# Designing a nanobody against a streptococcal glucosaminidase domain

A threonine on a surface loop is the most distinctive residue of this site, on a glucosaminidase domain-containing protein from Streptococcus. The binder is a nanobody (VHH) that surrounds it with both CDR and framework side chains. All structures here are predicted, and every effect on binding is judged from those predictions rather than measured.

Target sequence: MKSIAPASQELAKAYGIKPSIIIAQASLESDFGRTLLARRYDNLFNSKALTGEAFIKLRDSNGQQVSYARYKSYQESISAYLAQLKAGQIGNSNSYRLFVANKNVNTLADVLQSSGFSTSKTYAKDLKSIIKTYQLTDYDK

Starting nanobody: EVQLVESGGGLVQTGDSLRLSCAASGSISSNDIFAWFRQAPGKQRELVARVYGDGLTIYADFAKVRFTISRDTAKQTVYLQMSSLRPEDTAVYYCAVDTRSGSYWGQGTQVTVSS

This is the structural model for those sequences.
């Protein structure tokens, strides 16, 4: 499995975001790098392809066909995720501000769930568990 | 539902400038990501420029110096200013948008640059 911590740390800090939450989201969404999208296409966040990007069409859990982005590296996936988050393409138009404004990543996890960033009822719990288990706040310093 | 209508294409001469417009209607957010693509005869469609909701722009190498993408959010219109046009810029130019609900394309506008 490729290490994502150095790339996440560099890129997230450039966007004013705590690396720990980005690493946790990447781990959760990619099943720690074991999903097809992560293994074959370096797509850590199940990101949809923008127009003109290389893509692969797969069916989601609802049976709908989705064009997922194909990246050449985990760094490219993280960079694309952060850029789309800042542009308001992920979550809602206020989601980026939540990542920047909330300096405590456990509070941020709760706020993301309560604001509807994910439909998972365990989203905040899962993120917090990953952050604690792997001591991801060490990357936020 | 989103609809995109390109305009401003036509026949021009080498060295001319031309501004393309893309009028967007429907459920458009200020954060949606717009792009211009072009497709020359016998070639694959290629990105010309992209503009993100925060104003970040990305250009293909051939467009970096001569073309400028811009957005007027109040008018829901995206522009491509093209200068120093060359015959190799002859193509159908397409507007596209990436929204949270999906990606949408216009029908294109023809630009023909004569020598």
């Amino acid at each position: 499995m490729k290490s994502i911590a150095p790339a996440s740390q560099e890129l997230a800090k450039a966007y004013g975001i705590k690396p720990s939450i980005i690493i946790a989201q990447a781990s959760l969404e990619s099943d720690f790098g074991r999903t097809l999208l992560a293994r074959r296409y370096d797509n850590l966040f199940n990101s949809k392809a923008l127009t003109g990007e290389a893509f692969i069409k797969l069916r989601d859990s609802n049976g709908q066909q989705v064009s997922y982005a194909r990246y050449k590296s985990y760094q490219e996936s993280i960079s694309a995720y952060l850029a789309q988050l800042k542009a308001g393409q992920i979550g809602n138009s206020n989601s980026y501000r939540l990542f920047v404004a909330n300096k405590n990543v456990n509070t941020l996890a709760d706020v993301l769930q309560s604001s509807g960033f994910s439909t998972s009822k365990t989203y905040a719990k899962d993120l917090k568990s990953i952050i604690k288990t792997y001591q991801l706040t060490d990357y936020d310093k | 539902e989103v609809q995109l209508v390109e305009s401003g294409g036509g026949l021009v001469q080498t060295g001319d400038s031309l501004r393309l417009s893309c009028a967007a209607s429907g459920s458009i957010s200020s954060n949606d990501i717009f792009a211009w693509f072009r497709q020359a005869p016998g070639k694959q469609r290629e990105l010309v420029a992209r503009v993100y909701g925060d104003g970040l722009t990305i250009y293909a190498d051939f467009a970096k110096v001569r073309f400028t993408i811009s957005r007027d959010t109040a008018k829901q219109t995206v522009y491509l200013q093209m200068s120093s046009l060359r015959p190799e810029d002859t193509a159908v130019y397409y507007c596209a948008v990436d929204t949270r609900s999906g990606s949408y394309w216009g029908q294109g506008t023809q630009v023909t640059v004569s020598s």

Residues are numbered sequentially along each chain, not by an antibody scheme, and all substitutions are in the binder.

At the start, the target's threonine, T51, lies against binder F37, A96, D98 and W105 and forms hydrogen bonds with binder R50 and D98. Its neighbour, target L50, meets binder I33, R50, Y52 and D98. A second target segment, running from a helix at K86 into a loop at G91, touches binder N31, I33, Y52, D54 and R100. This design is the first running best.

## 1. Y52W and D98E

The predicted verdict on Y52W with D98E is detrimental. In CDR2, Y52 rests on target L50 and A87, while D98 in CDR3 hydrogen-bonds to the backbone and side chain of target T51. The variant cannot be placed reliably on the target. Both substitutions keep the general chemistry but add size, which may suggest a close fit, though either could be responsible.

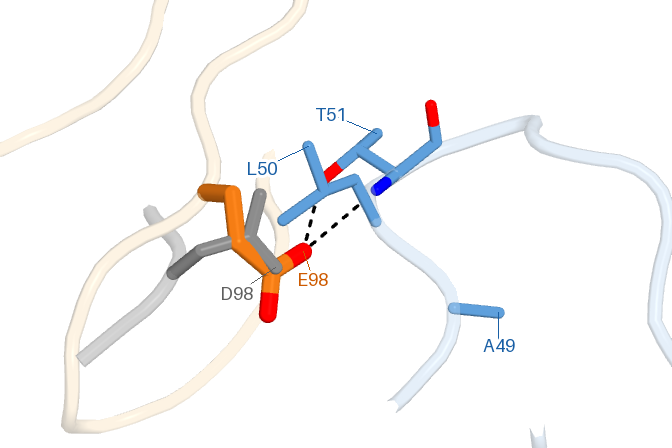
D98E beside target A49, L50 and T51, with the old side chain in gray, the new one in orange and the target's residues in blue. Here and below, any dashes link polar atoms that lie close in one sampled model; the text follows the consensus of the predictions, so the two can differ.

## 2. D32N and D98G

Modelled with the target, the variant carrying D32N and D98G is seemingly a weaker binder. D32 in CDR1 only grazes target Q89, whereas glycine at 98 removes the carboxylate that holds target T51. No dependable binding mode emerges. Losing D98 is the likelier cause, but the pair does not isolate it.

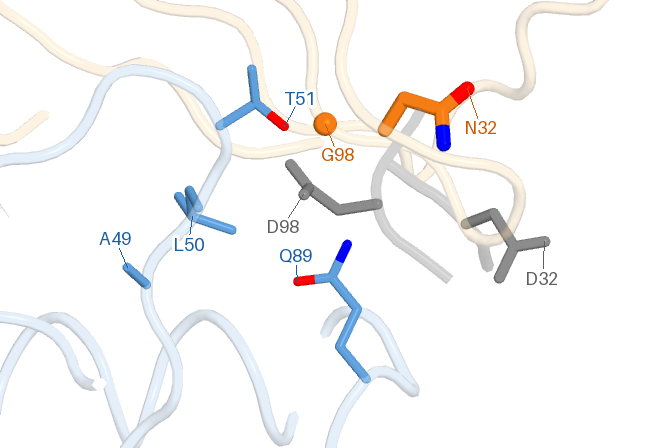
D98G and D32N with target A49, L50, T51 and Q89.

## 3. R50H and Y52F

As a variant of the running best, R50H with Y52F is predicted to bind more weakly. R50 in CDR2 lies along target L50 and hydrogen-bonds to target T51. Histidine probably lacks the reach for this, and phenylalanine drops the hydroxyl of Y52. The variant's placement is uncertain, and the two effects cannot be separated.

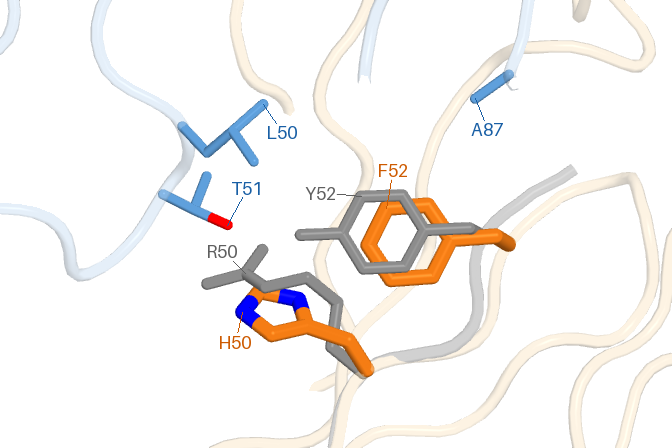
Overlay of R50H and Y52F near target L50, T51 and A87.

## 4. N31T and S101G

The computed verdict on N31T with S101G is beneficial. Threonine at 31 in CDR1 keeps the contact with target G88 and the backbone hydrogen bond to target Q89. It gives up target A87, which binder D54 picks up. Position 101 in CDR3 has no lasting target contact in either form. The contacts do not clearly explain the gain, and both substitutions enter the running best.

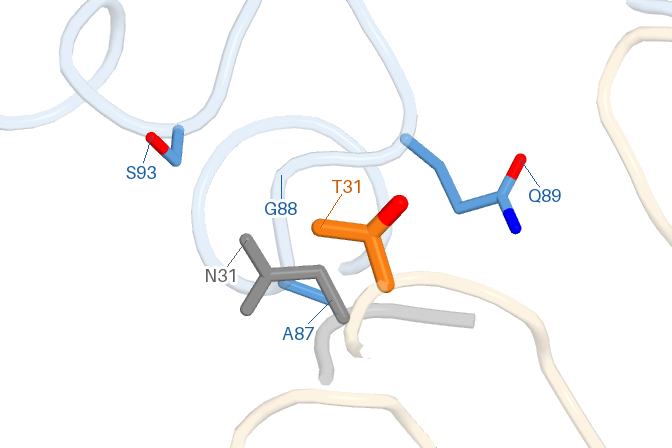
N31T beside target A87, G88, Q89 and S93.

## 5. Y52S and D54Y

In the modelled complex, Y52S with D54Y appears to bind far more weakly. Both CDR2 residues touch target A87 in the running best, and Y52 also covers target L50. The variant finds no convincing position. Serine may leave the leucine uncovered, or tyrosine at 54 may crowd the helix end.

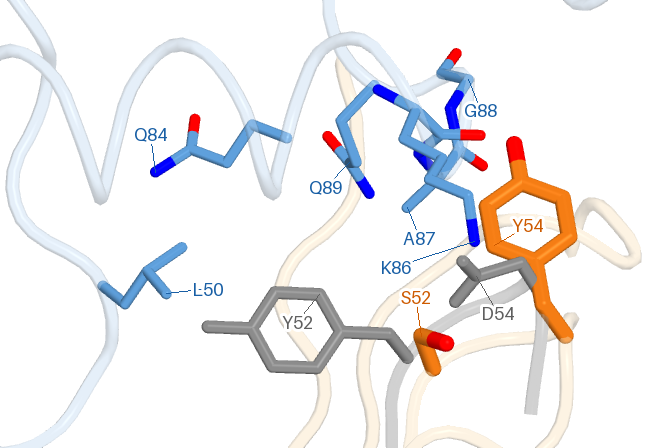
Overlay of Y52S and D54Y near target L50, Q84, K86 and A87.

## 6. G102D

Added to the running best, G102D gives a stronger predicted binder. Neither glycine nor aspartate at this CDR3 position contacts the target consistently, but binder R100 regains the packing against target Q89 seen at the start. The effect may be indirect, with aspartate restricting a flexible loop. G102D is carried forward.

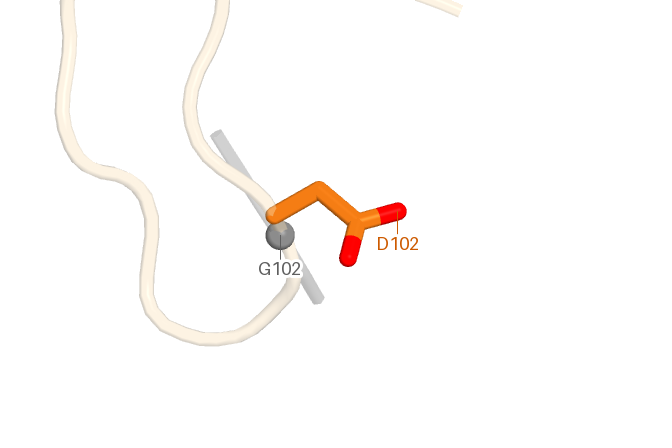
G102D, with no target residue close enough to be drawn.

## 7. V97H and D98F

V97H with D98F is computed to be strongly detrimental. V97 in CDR3 only brushes target T51. D98 hydrogen-bonds to that threonine and now, through the backbone, to target Q89 as well. The variant has no trustworthy pose. Phenylalanine cannot accept the carboxylate's hydrogen bonds, although histidine at the loop's base could also be disruptive.

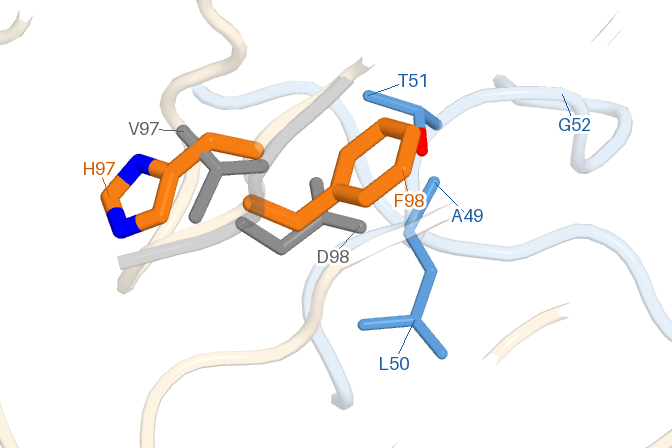
Overlay of V97H and D98F near target A49, L50, T51 and G52.

## 8. R50S

The R50S variant, modelled with the target, is seemingly a far weaker binder. The arginine's packing on target L50 and its hydrogen bonds to target T51 disappear, and the nanobody sits differently, with S50 just reaching target V111. This single substitution suggests that the long side chain and its hydrogen-bond donors help set the binding orientation.

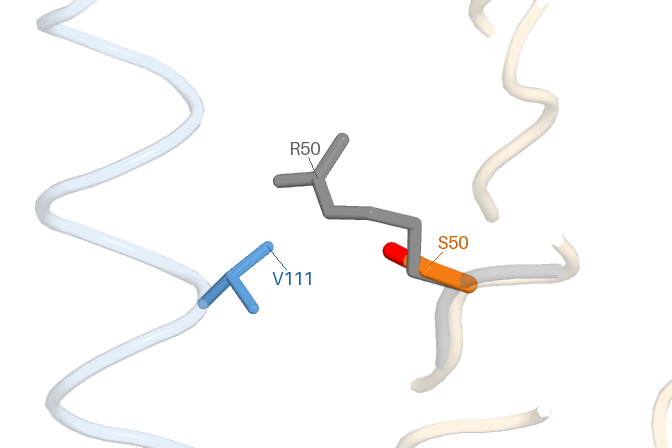
Overlay of R50S near target V111.

## 9. T31N and R100K

Relative to the running best, T31N with R100K is expected to bind far more weakly. Asparagine at 31 keeps the threonine's contacts. R100 in CDR3 rests on target Q89 and hydrogen-bonds to the backbone of target G88 and G91, but lysine retains only the bond to G91. A branched guanidinium can span backbone carbonyls more readily than an amine, which points to R100K, though T31N may contribute.

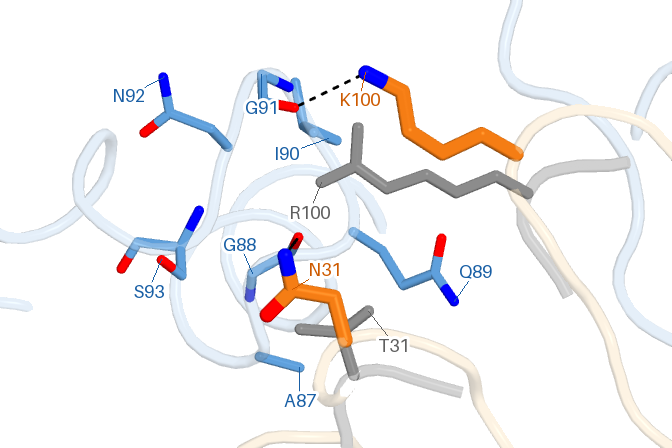
R100K and T31N along the target segment from A87 to S93.

## 10. S103F

The predicted verdict on S103F is strongly detrimental. This CDR3 serine makes only glancing contact with target T51, yet phenylalanine leaves the complex without a reliable arrangement. There may be no room for a ring so near the residues that enclose the threonine.

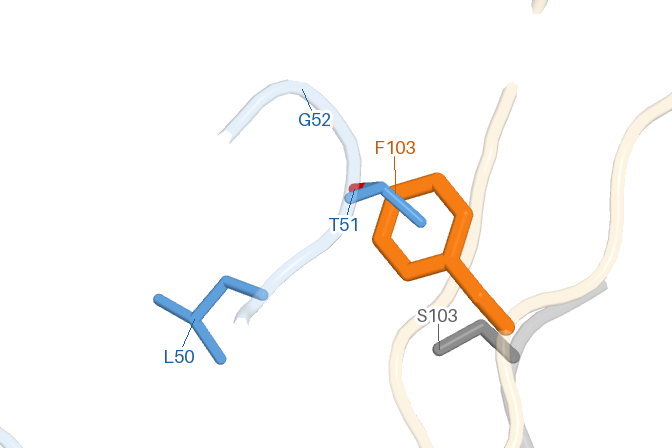
Overlay of S103F near target L50, T51 and G52.

## 11. T99G and G101L

Modelled in complex, T99G with G101L looks like a weaker binder. In CDR3, position 99 grazes target Q89 before and after, adding a faint contact with target K48 as glycine. Position 101 skims the same lysine in both forms. Such marginal contacts do not explain the loss, which may come from altered loop shape.

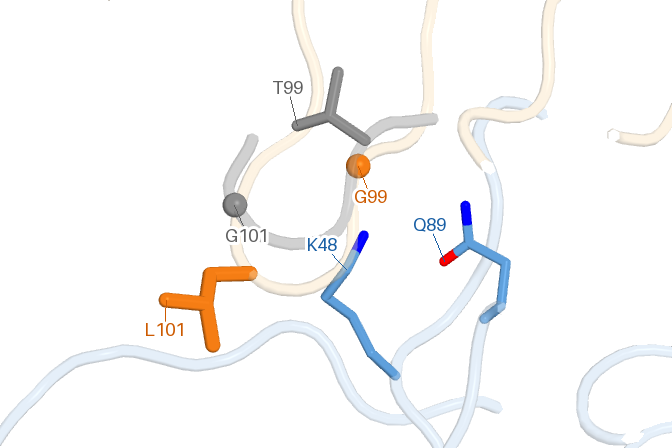
T99G and G101L with target K48 and Q89.

## 12. I28T and D54E

As a variant of the running best, I28T with D54E is a stronger predicted binder. Position 28 in CDR1 has no persistent target contact either way. D54 at this stage touches target K86 and A87 and forms a salt bridge with the lysine, whereas E54 keeps only the packing on K86. Binder T31 gains target A87, and binder I33 loses target L50. These changes offer no clear reason for the gain, but the salt bridge seems dispensable. Both substitutions are kept.

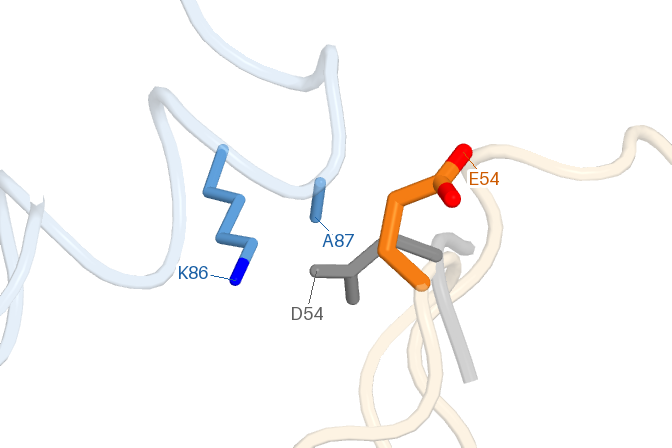
D54E beside target K86 and A87.

## 13. V97D

V97D is computed to be highly detrimental. The valine's slight contact with target T51 goes, and the whole nanobody shifts. Binder L47 now meets target G52 and E53, and binder R50 forms a salt bridge with that glutamate, while binder T31 loses target A87, G88 and Q89. The valine probably supports the base of CDR3, where a charge may be poorly tolerated.

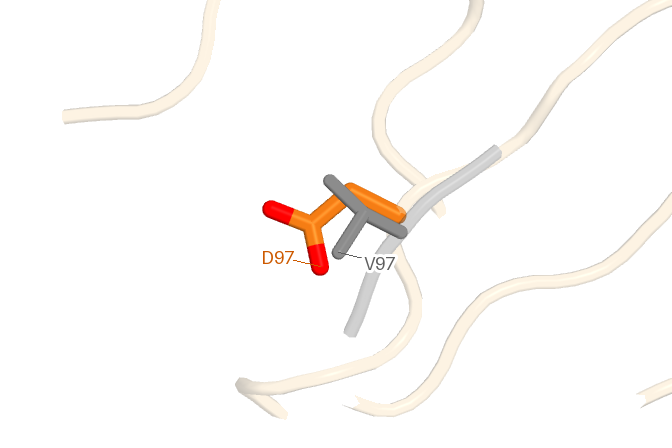
Overlay of V97D, with no target residue near enough to be drawn.

## 14. T31N and D98N

The modelled variant with T31N and D98N seems a far weaker binder. In the running best, T31 lies along target A87 to Q89 and D98 holds target T51, but the variant cannot be positioned with confidence. Asparagine is about the size of aspartate, so the charge or acceptor pattern at 98 may matter. The accompanying reversion at 31 leaves this unproven.

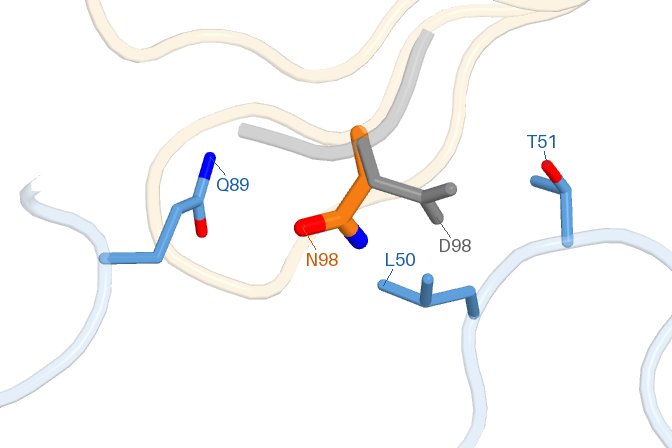
Overlay of D98N near target L50, T51 and Q89.

## 15. Y52R and D98G

Against the running best, Y52R with D98G is predicted to bind far more weakly. Y52 sits on a nonpolar patch of target L50, A83 and A87, probably a poor home for arginine, and glycine again removes the side chain that bonds to target T51. No credible pose results, and either change could account for that.

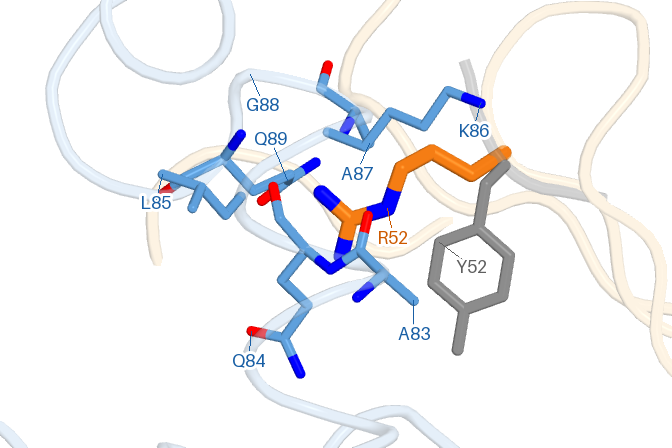
Overlay of Y52R along the target segment from A83 to Q89.

## 16. Y52I

The computed verdict on Y52I is strongly detrimental. Where tyrosine covers target L50, A83 and A87, isoleucine scarcely reaches A87. Binder E54 loses target K86 and binder A96 loses target T51, although binder I33 regains target L50. Hydrophobicity alone appears insufficient here, and the reach and flat face of tyrosine probably matter.

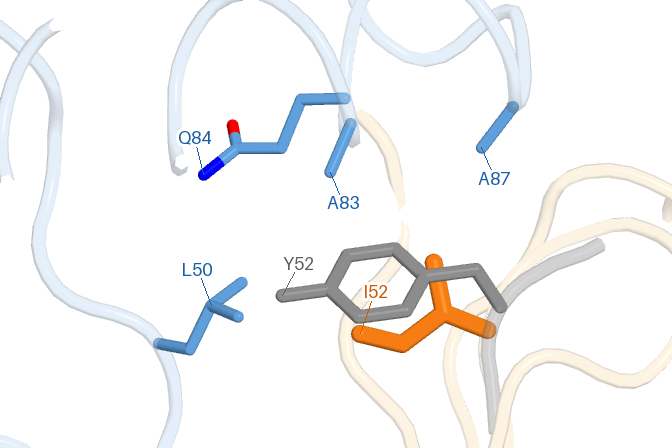
Y52I with target L50, A83, Q84 and A87.

## 17. R100Q

Modelled with the target, R100Q is seemingly a far weaker binder. Arginine bridges the backbone of target G88 and G91 while lying on target Q89, and with glutamine the nanobody's placement becomes uncertain. The shorter, neutral side chain probably cannot span this loop, a reading that also fits the reduced contacts of lysine in design 9.

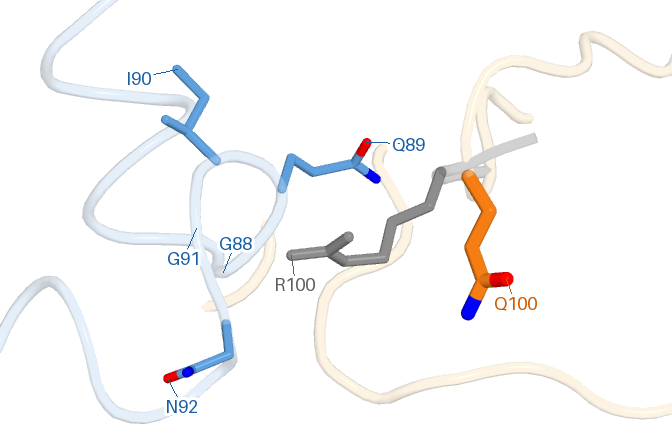
Overlay of R100Q along the target loop from G88 to N92.

## 18. L56P

As a variant of the running best, L56P is predicted to bind more strongly. Leucine at this CDR2 position touches only target A83, whereas proline nestles against target Y15, A83 and K86. Binder I33 regains target L50, binder Y52 trades target A87 for Q84, and binder E54 leaves target K86. The compact ring may fit the helical surface more closely and stiffen CDR2. L56P is kept.

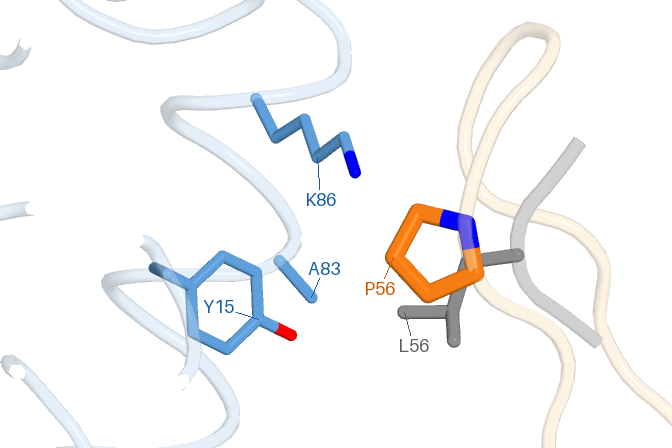
L56P beside target Y15, A83 and K86.

## The final design

The overall best is design 18, which carries I28T, N31T, D54E, L56P, S101G and G102D. It is predicted to bind far better than the starting nanobody, and its interface is modelled with confidence.

Final sequence: EVQLVESGGGLVQTGDSLRLSCAASGSTSSTDIFAWFRQAPGKQRELVARVYGEGPTIYADFAKVRFTISRDTAKQTVYLQMSSLRPEDTAVYYCAVDTRGDSYWGQGTQVTVSS

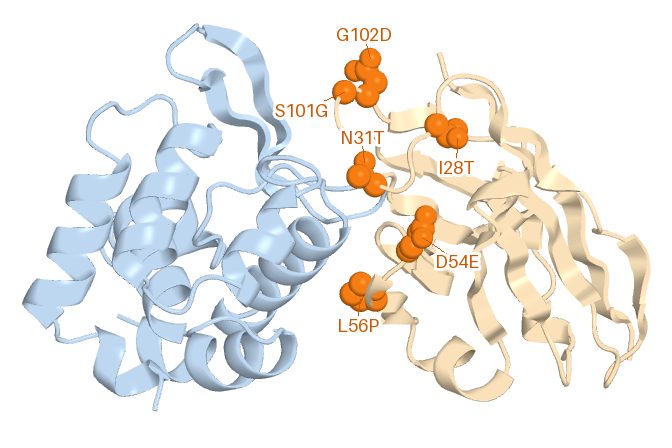
The final complex, with the target in pale blue, the binder in pale orange and the side chains that differ from the start as orange spheres.

## What this target wants from a binder

The predictions favor enclosing target T51 with binder F37, A96 and W105 while R50 and D98 satisfy its hydroxyl and backbone. Position 50 appears to need a long hydrogen-bond donor and position 98 a short carboxylate. Every design that replaces D98 fares worse, although each also carries another substitution.

They also favor tyrosine at binder 52, sharing target L50 with binder I33, and arginine at binder 100 to span the backbone of target G88 and G91. Proline at binder 56 suits the surface formed by target Y15, A83 and K86. Binder T31 fits along target A87 to Q89, though its own contribution is never isolated, and binder D102 seems to help indirectly.

The changes to avoid, on these predictions, are shortening binder R50 or R100, removing the ring of Y52, replacing D98, and placing an acid at 97 or a bulky ring at 103. The predicted gains come from the rim of the interface and nearby loop positions, with the central side chains left intact.